Designing a nanobody against the putative Se/S carrier protein-like domain from Desulfuribacillus

The target is a putative Se/S carrier protein-like domain-containing protein from Desulfuribacillus, with this sequence: MNRNYNRLLTFDSTHQALQLETILDTMDIDFDIRPIPPALYAGCGLAIEFKSEDIDTVKQAITEHQVVSKSFYKKVDKQYIEL
The starting binder is a nanobody, numbered sequentially along the chain shown: QVQLVQSGGGLVQAGGSLRLSCAASVRISSFLKMGWYRQAPGKQRELVADITHKGRTNYADSGKGRFTISRDNAKNTVYLQMNRLKPEDTAVYYCHAESFRGGGDEAWGQGTQVTVSS

Computed backbone of the complex, before any changes:
């Protein structure tokens, strides 16, 4: 169980974050839900983090289930860079 | 004020088992997740296991399938069952709860010493 996640997705509402959590729970990917990092606080207090290898799978799930999300980030040395 | 009260630590011989308990002063369903961290002398505090509001569990590699986190919503309590304990598991174990709100809205238990003798 590796918790070294290097991708993060934000949302405009807690509802949207919980919606995607439910969808991703039905899939075989390694992810976690967490409070939005202080450096990125804007709107929703929750974020979903995952590994770079799963980004296409996450994007596909968003499209297929019509989930509204805000921004994808990559994590580099404690900094978040918007993708 | 959220309070987390821990119990269940102590001295045990290698190969033994302990169950740690963490009782919350509020409903544990109000947390995004709860978990256990540990800190050995001279080391950084590290995650041992956590459990989310939906019951999804996550374990650090150090437990190697020996540790099980669980919760009992009726008792407002989270448990860590530790089996096949090793001397390297010796540490102070801390219960942790994290809210749905960001910005450092979290609680820690007081710490429970676990000592595993060879």
């Amino acid at each position: 169980m590796n918790r070294n996640y290097n991708r993060l997705l934000t949302f405009d509402s807690t509802h949207q974050a919980l919606q995607l959590e439910t969808i991703l729970d039905t899939m075989d990917i390694d992810f976690d839900i967490r409070p939005i990092p202080p450096a990125l606080y804007a709107g929703c207090g929750l974020a979903i983090e995952f590994k770079s290898e799963d980004i296409d799978t996450v994007k596909q799930a968003i499209t297929e289930h019509q989930v509204v999300s805000k921004s994808f980030y990559k994590k580099v040395d404690k900094q978040y860079i918007e993708l | 004020q959220v309070q987390l009260v821990q119990s269940g630590g102590g001295l045990v011989q290698a190969g033994g088992s302990l169950r740690l308990s963490c009782a919350a002063s509020v409903r544990i369903s109000s947390f995004l997740k709860m978990g256990w961290y540990r800190q050995a002398p001279g080391k950084q505090r590290e995650l041992v296991a956590d459990i989310t509001h939906k019951g999804r569990t996550n374990y650090a590699d150090s437990g190697k399938g020996r540790f099980t986190i669980s919760r009992d919503n009726a008792k407002n309590t989270v448990y860590l069952q530790m089996n096949r304990l090793k001397p390297e598991d010796t540490a102070v174990y801390y219960c942790h709860a994290e809210s749905f709100r960001g910005g450092g809205d979290e609680a820690w238990g007081q710490g429970t010493q676990v000592t595993v003798s060879s």
Every structure and every effect described here was computed with a structural model, not measured; the effects are likely, but remain unverified.

The first step combined two mutations in the starting nanobody, K33E and G102L. Lys33, in CDR1, formed a salt bridge with the target's Asp32 and hydrogen-bonded to the backbone of the target's Ile33, although it also sat near the like-charged Arg3 of the target. Gly102, in CDR3, made only slight contact with the target's Pro35. Once K33E and G102L were introduced, the interaction between this binder and the target was predicted to weaken. The model could not place the variant with confidence, so there were no new contacts to read. A negative charge facing Asp32 is a likely problem, but the two mutations were not separated. The reference stayed as it was.

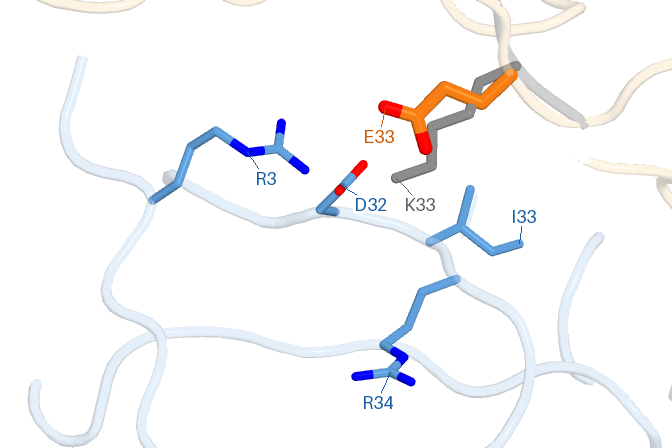
Close-up of K33E, laid onto the earlier design's pose, with the old side chain in gray, the new one in orange and the target's Arg3, Asp32, Ile33 and Arg34 in blue. Throughout, dashed lines are the polar contacts of just the one model drawn; the text goes by what most predictions agree on, which may be fewer bonds.

The next step was H53F, in CDR2. His53 packed against the target's Glu21 and hydrogen-bonded to it. All told, the H53F variant was predicted to bind the target more weakly. Its position on the target was again uncertain. Phenylalanine has no polar group on its ring, so it could not have replaced the hydrogen bond to Glu21, which may account for the loss. The starting design remained the reference.

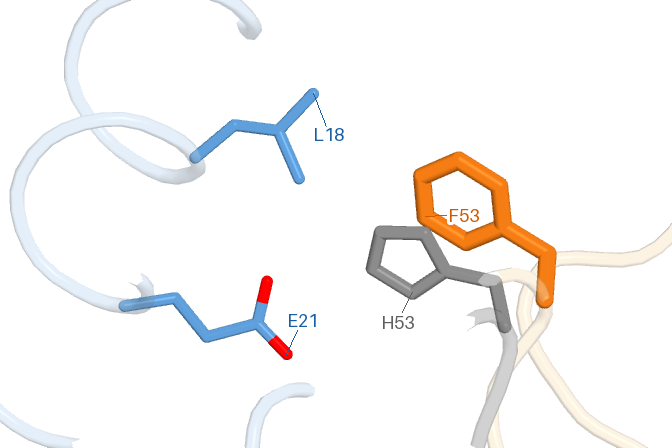
Close-up of H53F, with the target's Leu18 and Glu21.

The third step, L32F, changed the center of CDR1. Leu32 packed against four target residues: Ile33, Arg34, Pro35 and Leu46. Introducing L32F within the binding region of the binder was predicted to disfavor binding to the target. The model gave no reliable placement, so the phenylalanine's own contacts are unknown. The aromatic ring is bulkier than leucine's side chain and may not have fitted the same space. The mutation was not kept.

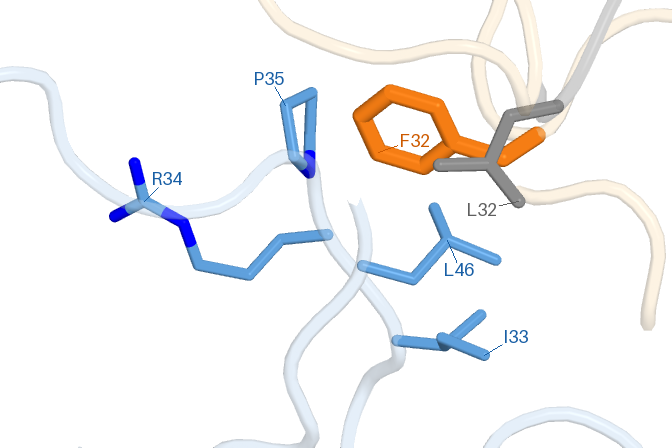
Close-up of L32F, with the target's Ile33, Arg34, Pro35 and Leu46.

The fourth step paired K33A in CDR1 with N58E in CDR2. Lys33 still had its salt bridge to the target's Asp32 and its hydrogen bond to the backbone of Ile33, while Asn58 packed against the target's Arg3. The model suggested that K33A and N58E together left affinity for the target lower than before. No dependable pose emerged. Alanine carries no charge and cannot make the salt bridge to Asp32, which is a plausible cause, though the share owed to N58E cannot be told from this pair. The reference did not change.

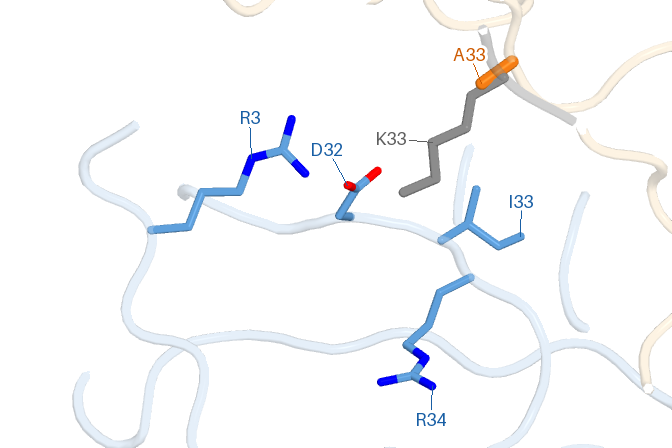
Close-up of K33A, with the target's Arg3, Asp32, Ile33 and Arg34.

The fifth step was E98D, in CDR3. Glu98 packed against the target's Pro35. My read on E98D is a probable gain in affinity, a plain one by the model's prediction. Asp98 kept the contact with Pro35. Elsewhere, the binder's Lys33 now packed against the target's Arg34 and Phe100 against Leu18, while Leu32 lost its contact with Pro35. Aspartate keeps the negative charge on a shorter side chain, and that may have let the surrounding loops settle differently; the contacts at position 98 itself do not explain the gain. E98D was carried forward, and the design containing it became the reference.

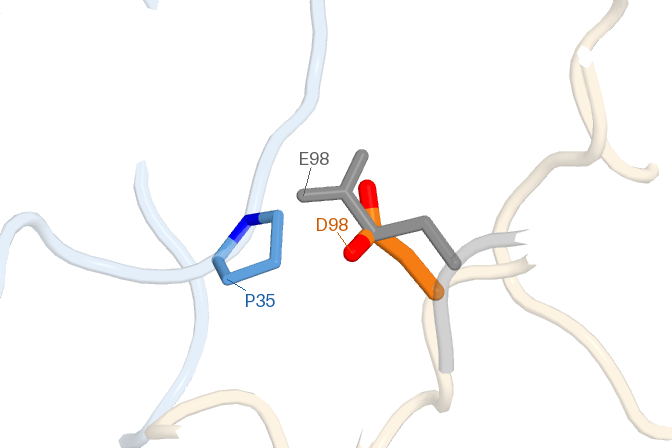
Close-up of E98D, with the target's Pro35.

The following step, L32T, returned to CDR1. In the new reference, Leu32 packed against the target's Ile33, Arg34 and Leu46. Once L32T was introduced, the interaction between this binder and the target was predicted to weaken greatly. The variant had no trustworthy pose. Threonine is smaller and more polar than leucine, so it probably offered too little greasy surface to Ile33 and Leu46. The E98D design remained the reference.

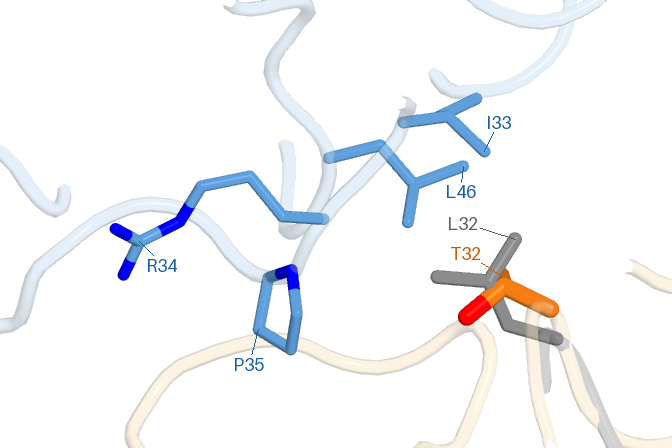
Close-up of L32T, with the target's Ile33, Arg34, Pro35 and Leu46.

Next came L32I together with G103M in CDR3. Leu32 had the same three partners as in the previous step, and Gly103 made only light contact with the target's Pro35 and Gly45. All told, the L32I and G103M variant was predicted to bind the target more weakly. This time the contacts could be read: Ile32 still packed against Ile33 and Leu46 but no longer against Arg34, and Met103 lightly touched Pro35 and Ile36. Isoleucine is as greasy as leucine but branched differently, which may have cost the Arg34 contact. Whether G103M also did harm is unresolved. Neither mutation was kept.

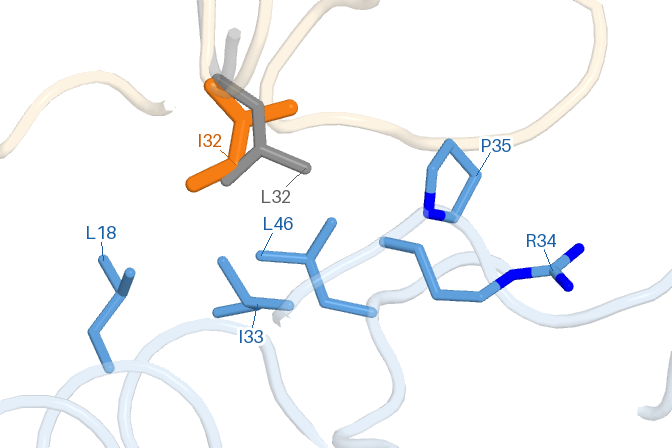
Close-up of L32I, with the target's Leu18, Ile33, Arg34, Pro35 and Leu46.

The eighth step joined N58D in CDR2 with F100L in CDR3. Asn58 packed against the target's Arg3 and hydrogen-bonded to it; Phe100 packed against the target's Leu18. Introducing N58D and F100L within the binding region of the binder was predicted to disfavor binding to the target strongly. The complex could not be modeled with confidence. Leucine lacks the broad aromatic face of phenylalanine, a possible reason for the drop, but the pair leaves the blame undivided. The reference was unchanged.

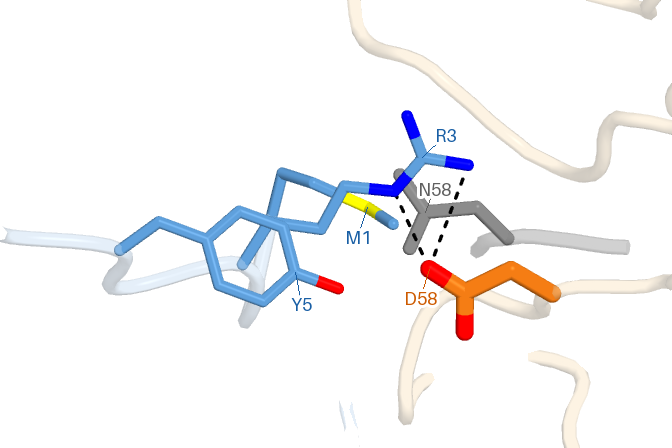
Close-up of N58D, with the target's Met1, Arg3 and Tyr5.

The ninth step placed two mutations in CDR2, K54L and N58S. Lys54 packed against the target's Glu21, hydrogen-bonded to Thr22 and formed a salt bridge with Asp25. Asn58 had the same packing and hydrogen bond to Arg3 as before. The model suggested that K54L and N58S left affinity for the target higher than before, by a plain margin. Leu54 packed against Glu21 and Asp25 without the polar links, Ser58 kept a hydrogen bond to Arg3, and the binder's Lys33 stopped packing against Arg34. On paper, more contacts were lost than gained, so the contact list does not explain the improvement, nor does it show which mutation brought it. Both were carried forward, alongside E98D, in the new reference.

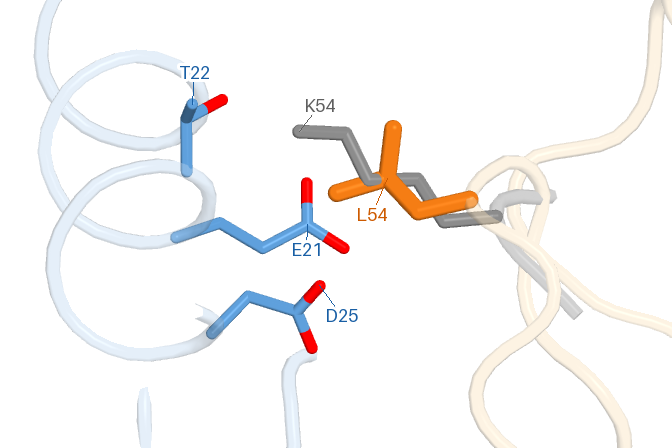
Close-up of K54L, with the target's Glu21, Thr22 and Asp25.

Step ten was L32M. In this reference, Leu32 packed against the target's Ile33 and Leu46. My read on L32M is a probable loss in affinity, and a large one by the model's prediction. Yet Met32 packed against Ile33, Arg34 and Leu46, one residue more than leucine had reached. The contacts therefore do not explain the result; methionine's longer, more flexible side chain may be costly to hold in place. The reference kept its leucine.

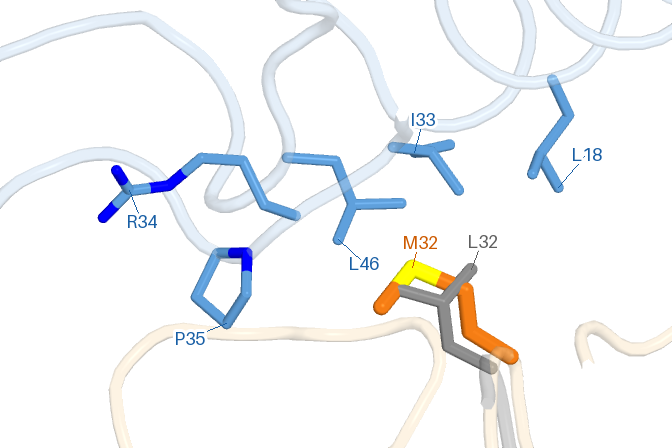
Close-up of L32M, with the target's Leu18, Ile33, Arg34, Pro35 and Leu46.

The eleventh step, H53Y, went back to CDR2. His53 packed against the target's Glu21 and hydrogen-bonded to it. Once H53Y was introduced, the interaction between this binder and the target was predicted to strengthen plainly. Tyr53 now packed against Leu18. Nearby, the binder's Thr52 took up a hydrogen bond to Glu21 and packed against Ile33, and Leu32 regained its contact with Pro35. Tyrosine offers an aromatic ring to greasy Leu18 while keeping a polar hydroxyl, a combination that may suit this mixed surface. H53Y was carried forward, and the reference now held E98D, K54L, N58S and H53Y.

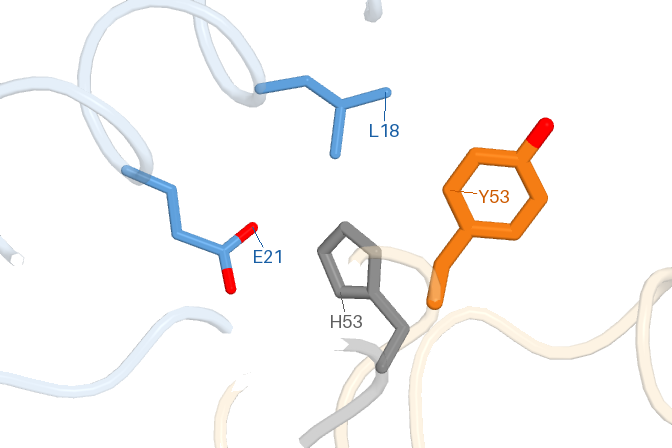
Close-up of H53Y, with the target's Leu18 and Glu21.

The twelfth step was L32Y. Leu32 now packed against the target's Ile33, Arg34, Pro35 and Leu46. All told, the L32Y variant was predicted to bind the target much more weakly. The model found no convincing arrangement for it. Tyrosine is larger than leucine and brings a polar hydroxyl, neither of which seems likely to help in this greasy contact. The mutation was dropped.

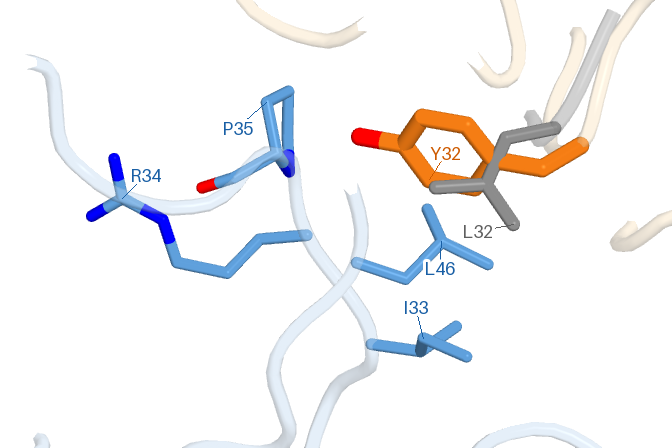
Close-up of L32Y, with the target's Ile33, Arg34, Pro35 and Leu46.

Step thirteen combined L54F in CDR2 with G104R in CDR3. Leu54 packed against the target's Leu18 and Glu21, and Gly104 lightly touched Pro38. Introducing L54F and G104R within the binding region of the binder was predicted to disfavor binding to the target strongly. Phe54 packed against Leu18 and Thr22, while Arg104 found no lasting partner on the target. The binder's Thr52 lost its packing on Ile33, and Tyr53 its packing on Leu18. The bulkier phenylalanine may have crowded its CDR2 neighbors, though G104R could equally have contributed. The reference stood.

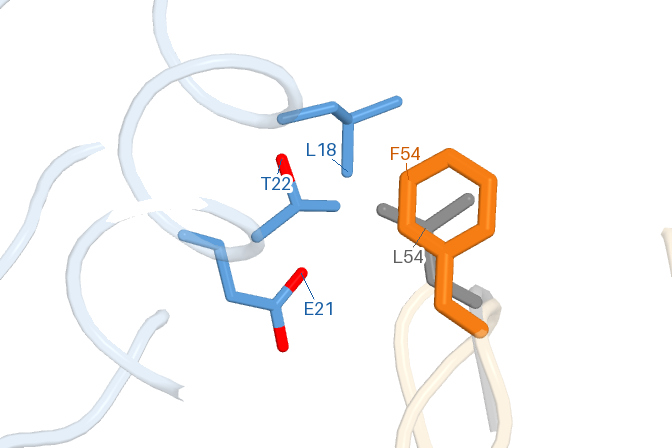
Close-up of L54F, with the target's Leu18, Glu21 and Thr22.

The fourteenth step was S58D, in CDR2. Ser58 made only marginal contact with the target's Arg3. The model suggested that S58D left affinity for the target about where it was. Asp58 formed a salt bridge with Arg3 but also came close to the target's like-charged Asp30. The attraction and the repulsion may roughly have cancelled. With no clear gain, serine stayed in the reference.

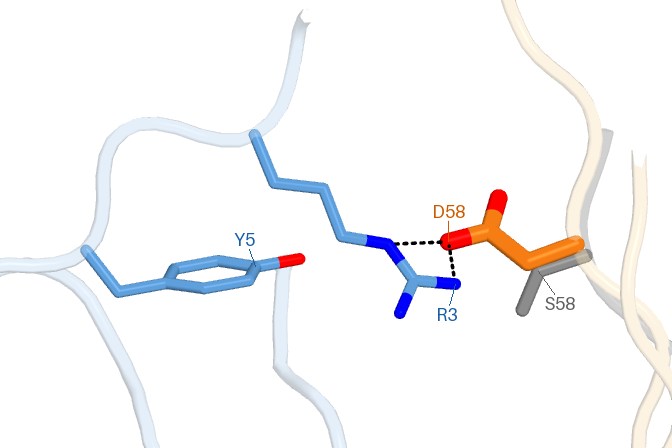
Close-up of S58D, with the target's Arg3 and Tyr5.

Next was R101H, in CDR3. Arg101 brushed against the target's Pro35 and Gly45. My read on R101H is probably no real difference in affinity, as far as the model can predict. His101 touched the same two residues just as lightly. A backbone-to-backbone hydrogen bond between the binder's Gly103 and the target's Ile36 was lost, without a visible penalty. A side chain with so little contact probably matters little here. The reference kept Arg101.

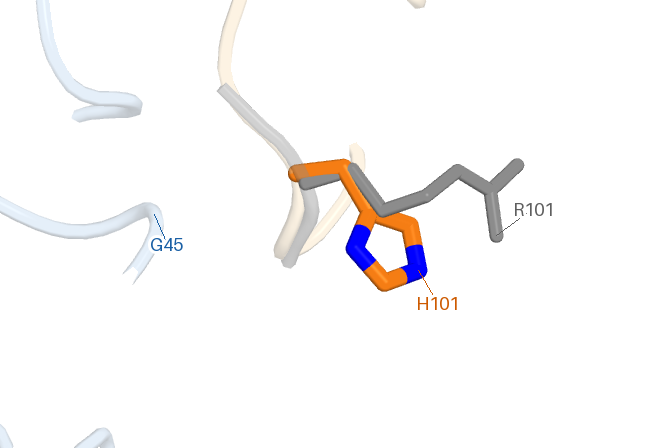
Close-up of R101H, with the target's Gly45.

The sixteenth step joined Y53F in CDR2 with G102Y in CDR3. Tyr53 packed against the target's Leu18, and Gly102 lay lightly against Pro35, Ile36 and Gly45. Once Y53F and G102Y were introduced, the interaction between this binder and the target was predicted to weaken greatly. Phe53 still packed against Leu18 and Tyr102 packed against Ile36, but the backbone hydrogen bond between the binder's Gly103 and Ile36 disappeared. Because R101H lost that same bond at little predicted cost, it is unlikely to be the whole story. The missing hydroxyl at position 53 and the added bulk at 102 both remain suspects. Neither mutation was kept.

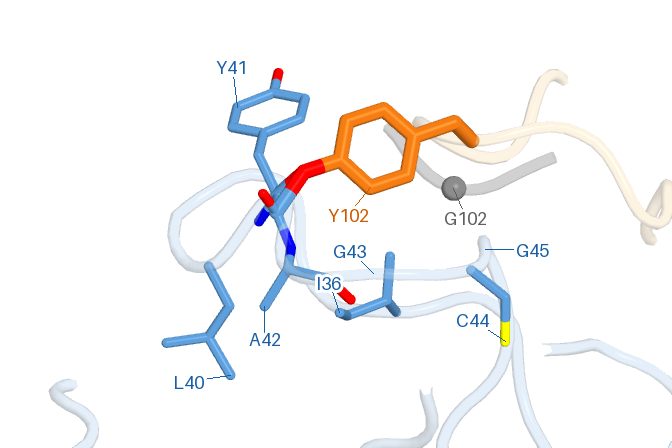
Close-up of G102Y, with the target's Ile36, Leu40, Tyr41, Ala42, Gly43, Cys44 and Gly45.

Step seventeen was F100R, in CDR3. Phe100 packed against the target's Thr14 and Leu46. All told, the F100R variant was predicted to bind the target much more weakly. Its pose was too uncertain to interpret. Replacing a greasy aromatic ring with a charged side chain next to Leu46 is a likely reason. Phe100 remained in the reference.

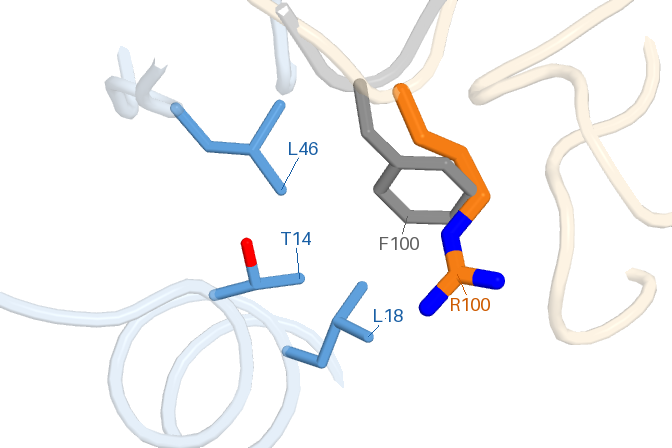
Close-up of F100R, with the target's Thr14, Leu18 and Leu46.

The eighteenth step was L32W. Leu32 still packed against the target's Ile33, Arg34, Pro35 and Leu46. Introducing L32W within the binding region of the binder was predicted to disfavor binding to the target strongly. The model could not settle the complex. Tryptophan is much larger than leucine and may simply have been too big for the space. The reference was left alone.

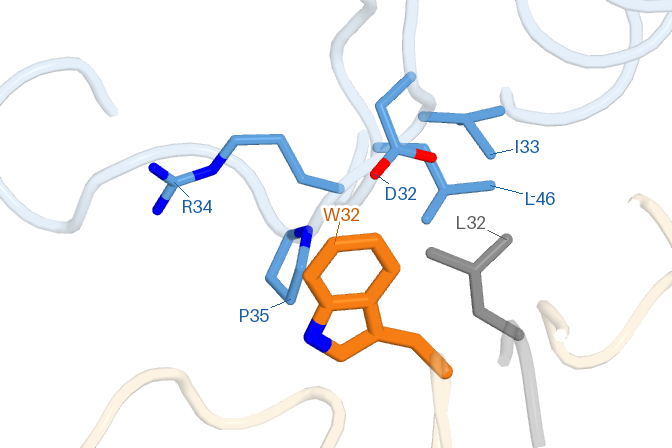
Close-up of L32W, with the target's Asp32, Ile33, Arg34, Pro35 and Leu46.

The nineteenth step brought back L32Y, now with Y59L in CDR2. Leu32 had the same four target partners, and Tyr59 had no stable contact with the target. The model suggested that L32Y and Y59L left affinity for the target much lower than before. Once more there was no clear pose. L32Y alone had already been predicted to cause a large loss, so it probably accounts for much of this one; the effect of Y59L cannot be judged. The reference again stayed put.

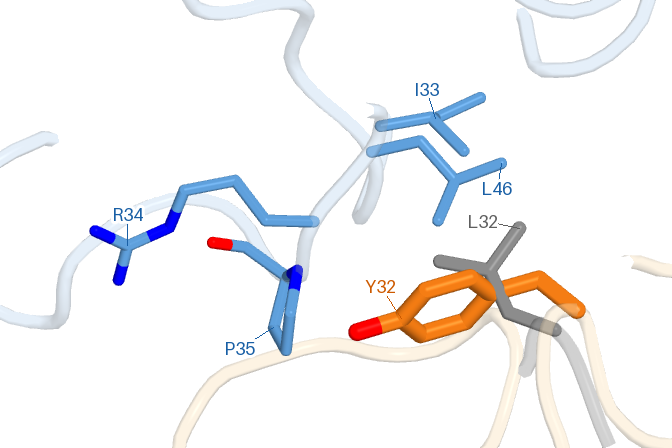
Close-up of L32Y, with the target's Ile33, Arg34, Pro35 and Leu46.

The overall best was therefore the design reached with H53Y, which carries H53Y, K54L, N58S and E98D and is predicted to bind far more strongly than the starting nanobody: QVQLVQSGGGLVQAGGSLRLSCAASVRISSFLKMGWYRQAPGKQRELVADITYLGRTSYADSGKGRFTISRDNAKNTVYLQMNRLKPEDTAVYYCHADSFRGGGDEAWGQGTQVTVSS

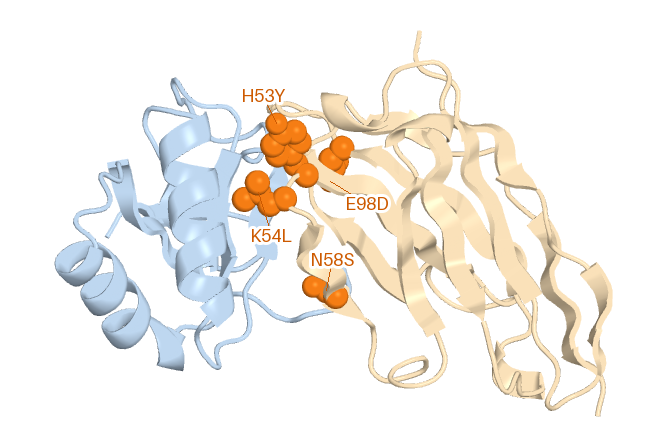
The whole complex, with the target in pale blue, the binder in pale orange and the side chains that differ from the start shown as orange spheres.

What the predictions favor for this target is a compact greasy core with charges placed around it. Position 32 of the binder is the most demanding. It wants leucine against the target's Ile33, Arg34, Pro35 and Leu46: threonine, methionine, phenylalanine, tyrosine and tryptophan each lost on their own, and isoleucine lost alongside G103M. Position 100 wants a large aromatic side chain near Thr14 and Leu46. Arginine there was clearly unfavorable, while leucine was tried only together with N58D.

Around that core, position 33 appears to want a positive charge for the target's Asp32. Glutamate and alanine both fared worse, though each came with a second mutation. Arg56 makes a salt bridge with the target's Asp25 in the best design and was never varied, so keeping it is the cautious choice. At position 53, tyrosine against Leu18 is favored and phenylalanine is best avoided, which hints that the hydroxyl matters. At position 54, leucine came in with a gain shared with N58S, and phenylalanine with a loss shared with G104R. Position 98 favors the shorter acid, aspartate, beside Pro35.

Some places are more forgiving. Position 58, near the target's Arg3, accepted serine or aspartate about equally in the later design, and position 101 took arginine or histidine. The glycines at 102 to 104 are best left small for now: every larger side chain placed there came with a loss, but always beside another mutation, so that advice is provisional. Above all, the predictions caution against swapping Leu32 for something bigger or more polar, and against judging a mutation by its number of contacts alone, since L32M gained a contact and still fell far behind.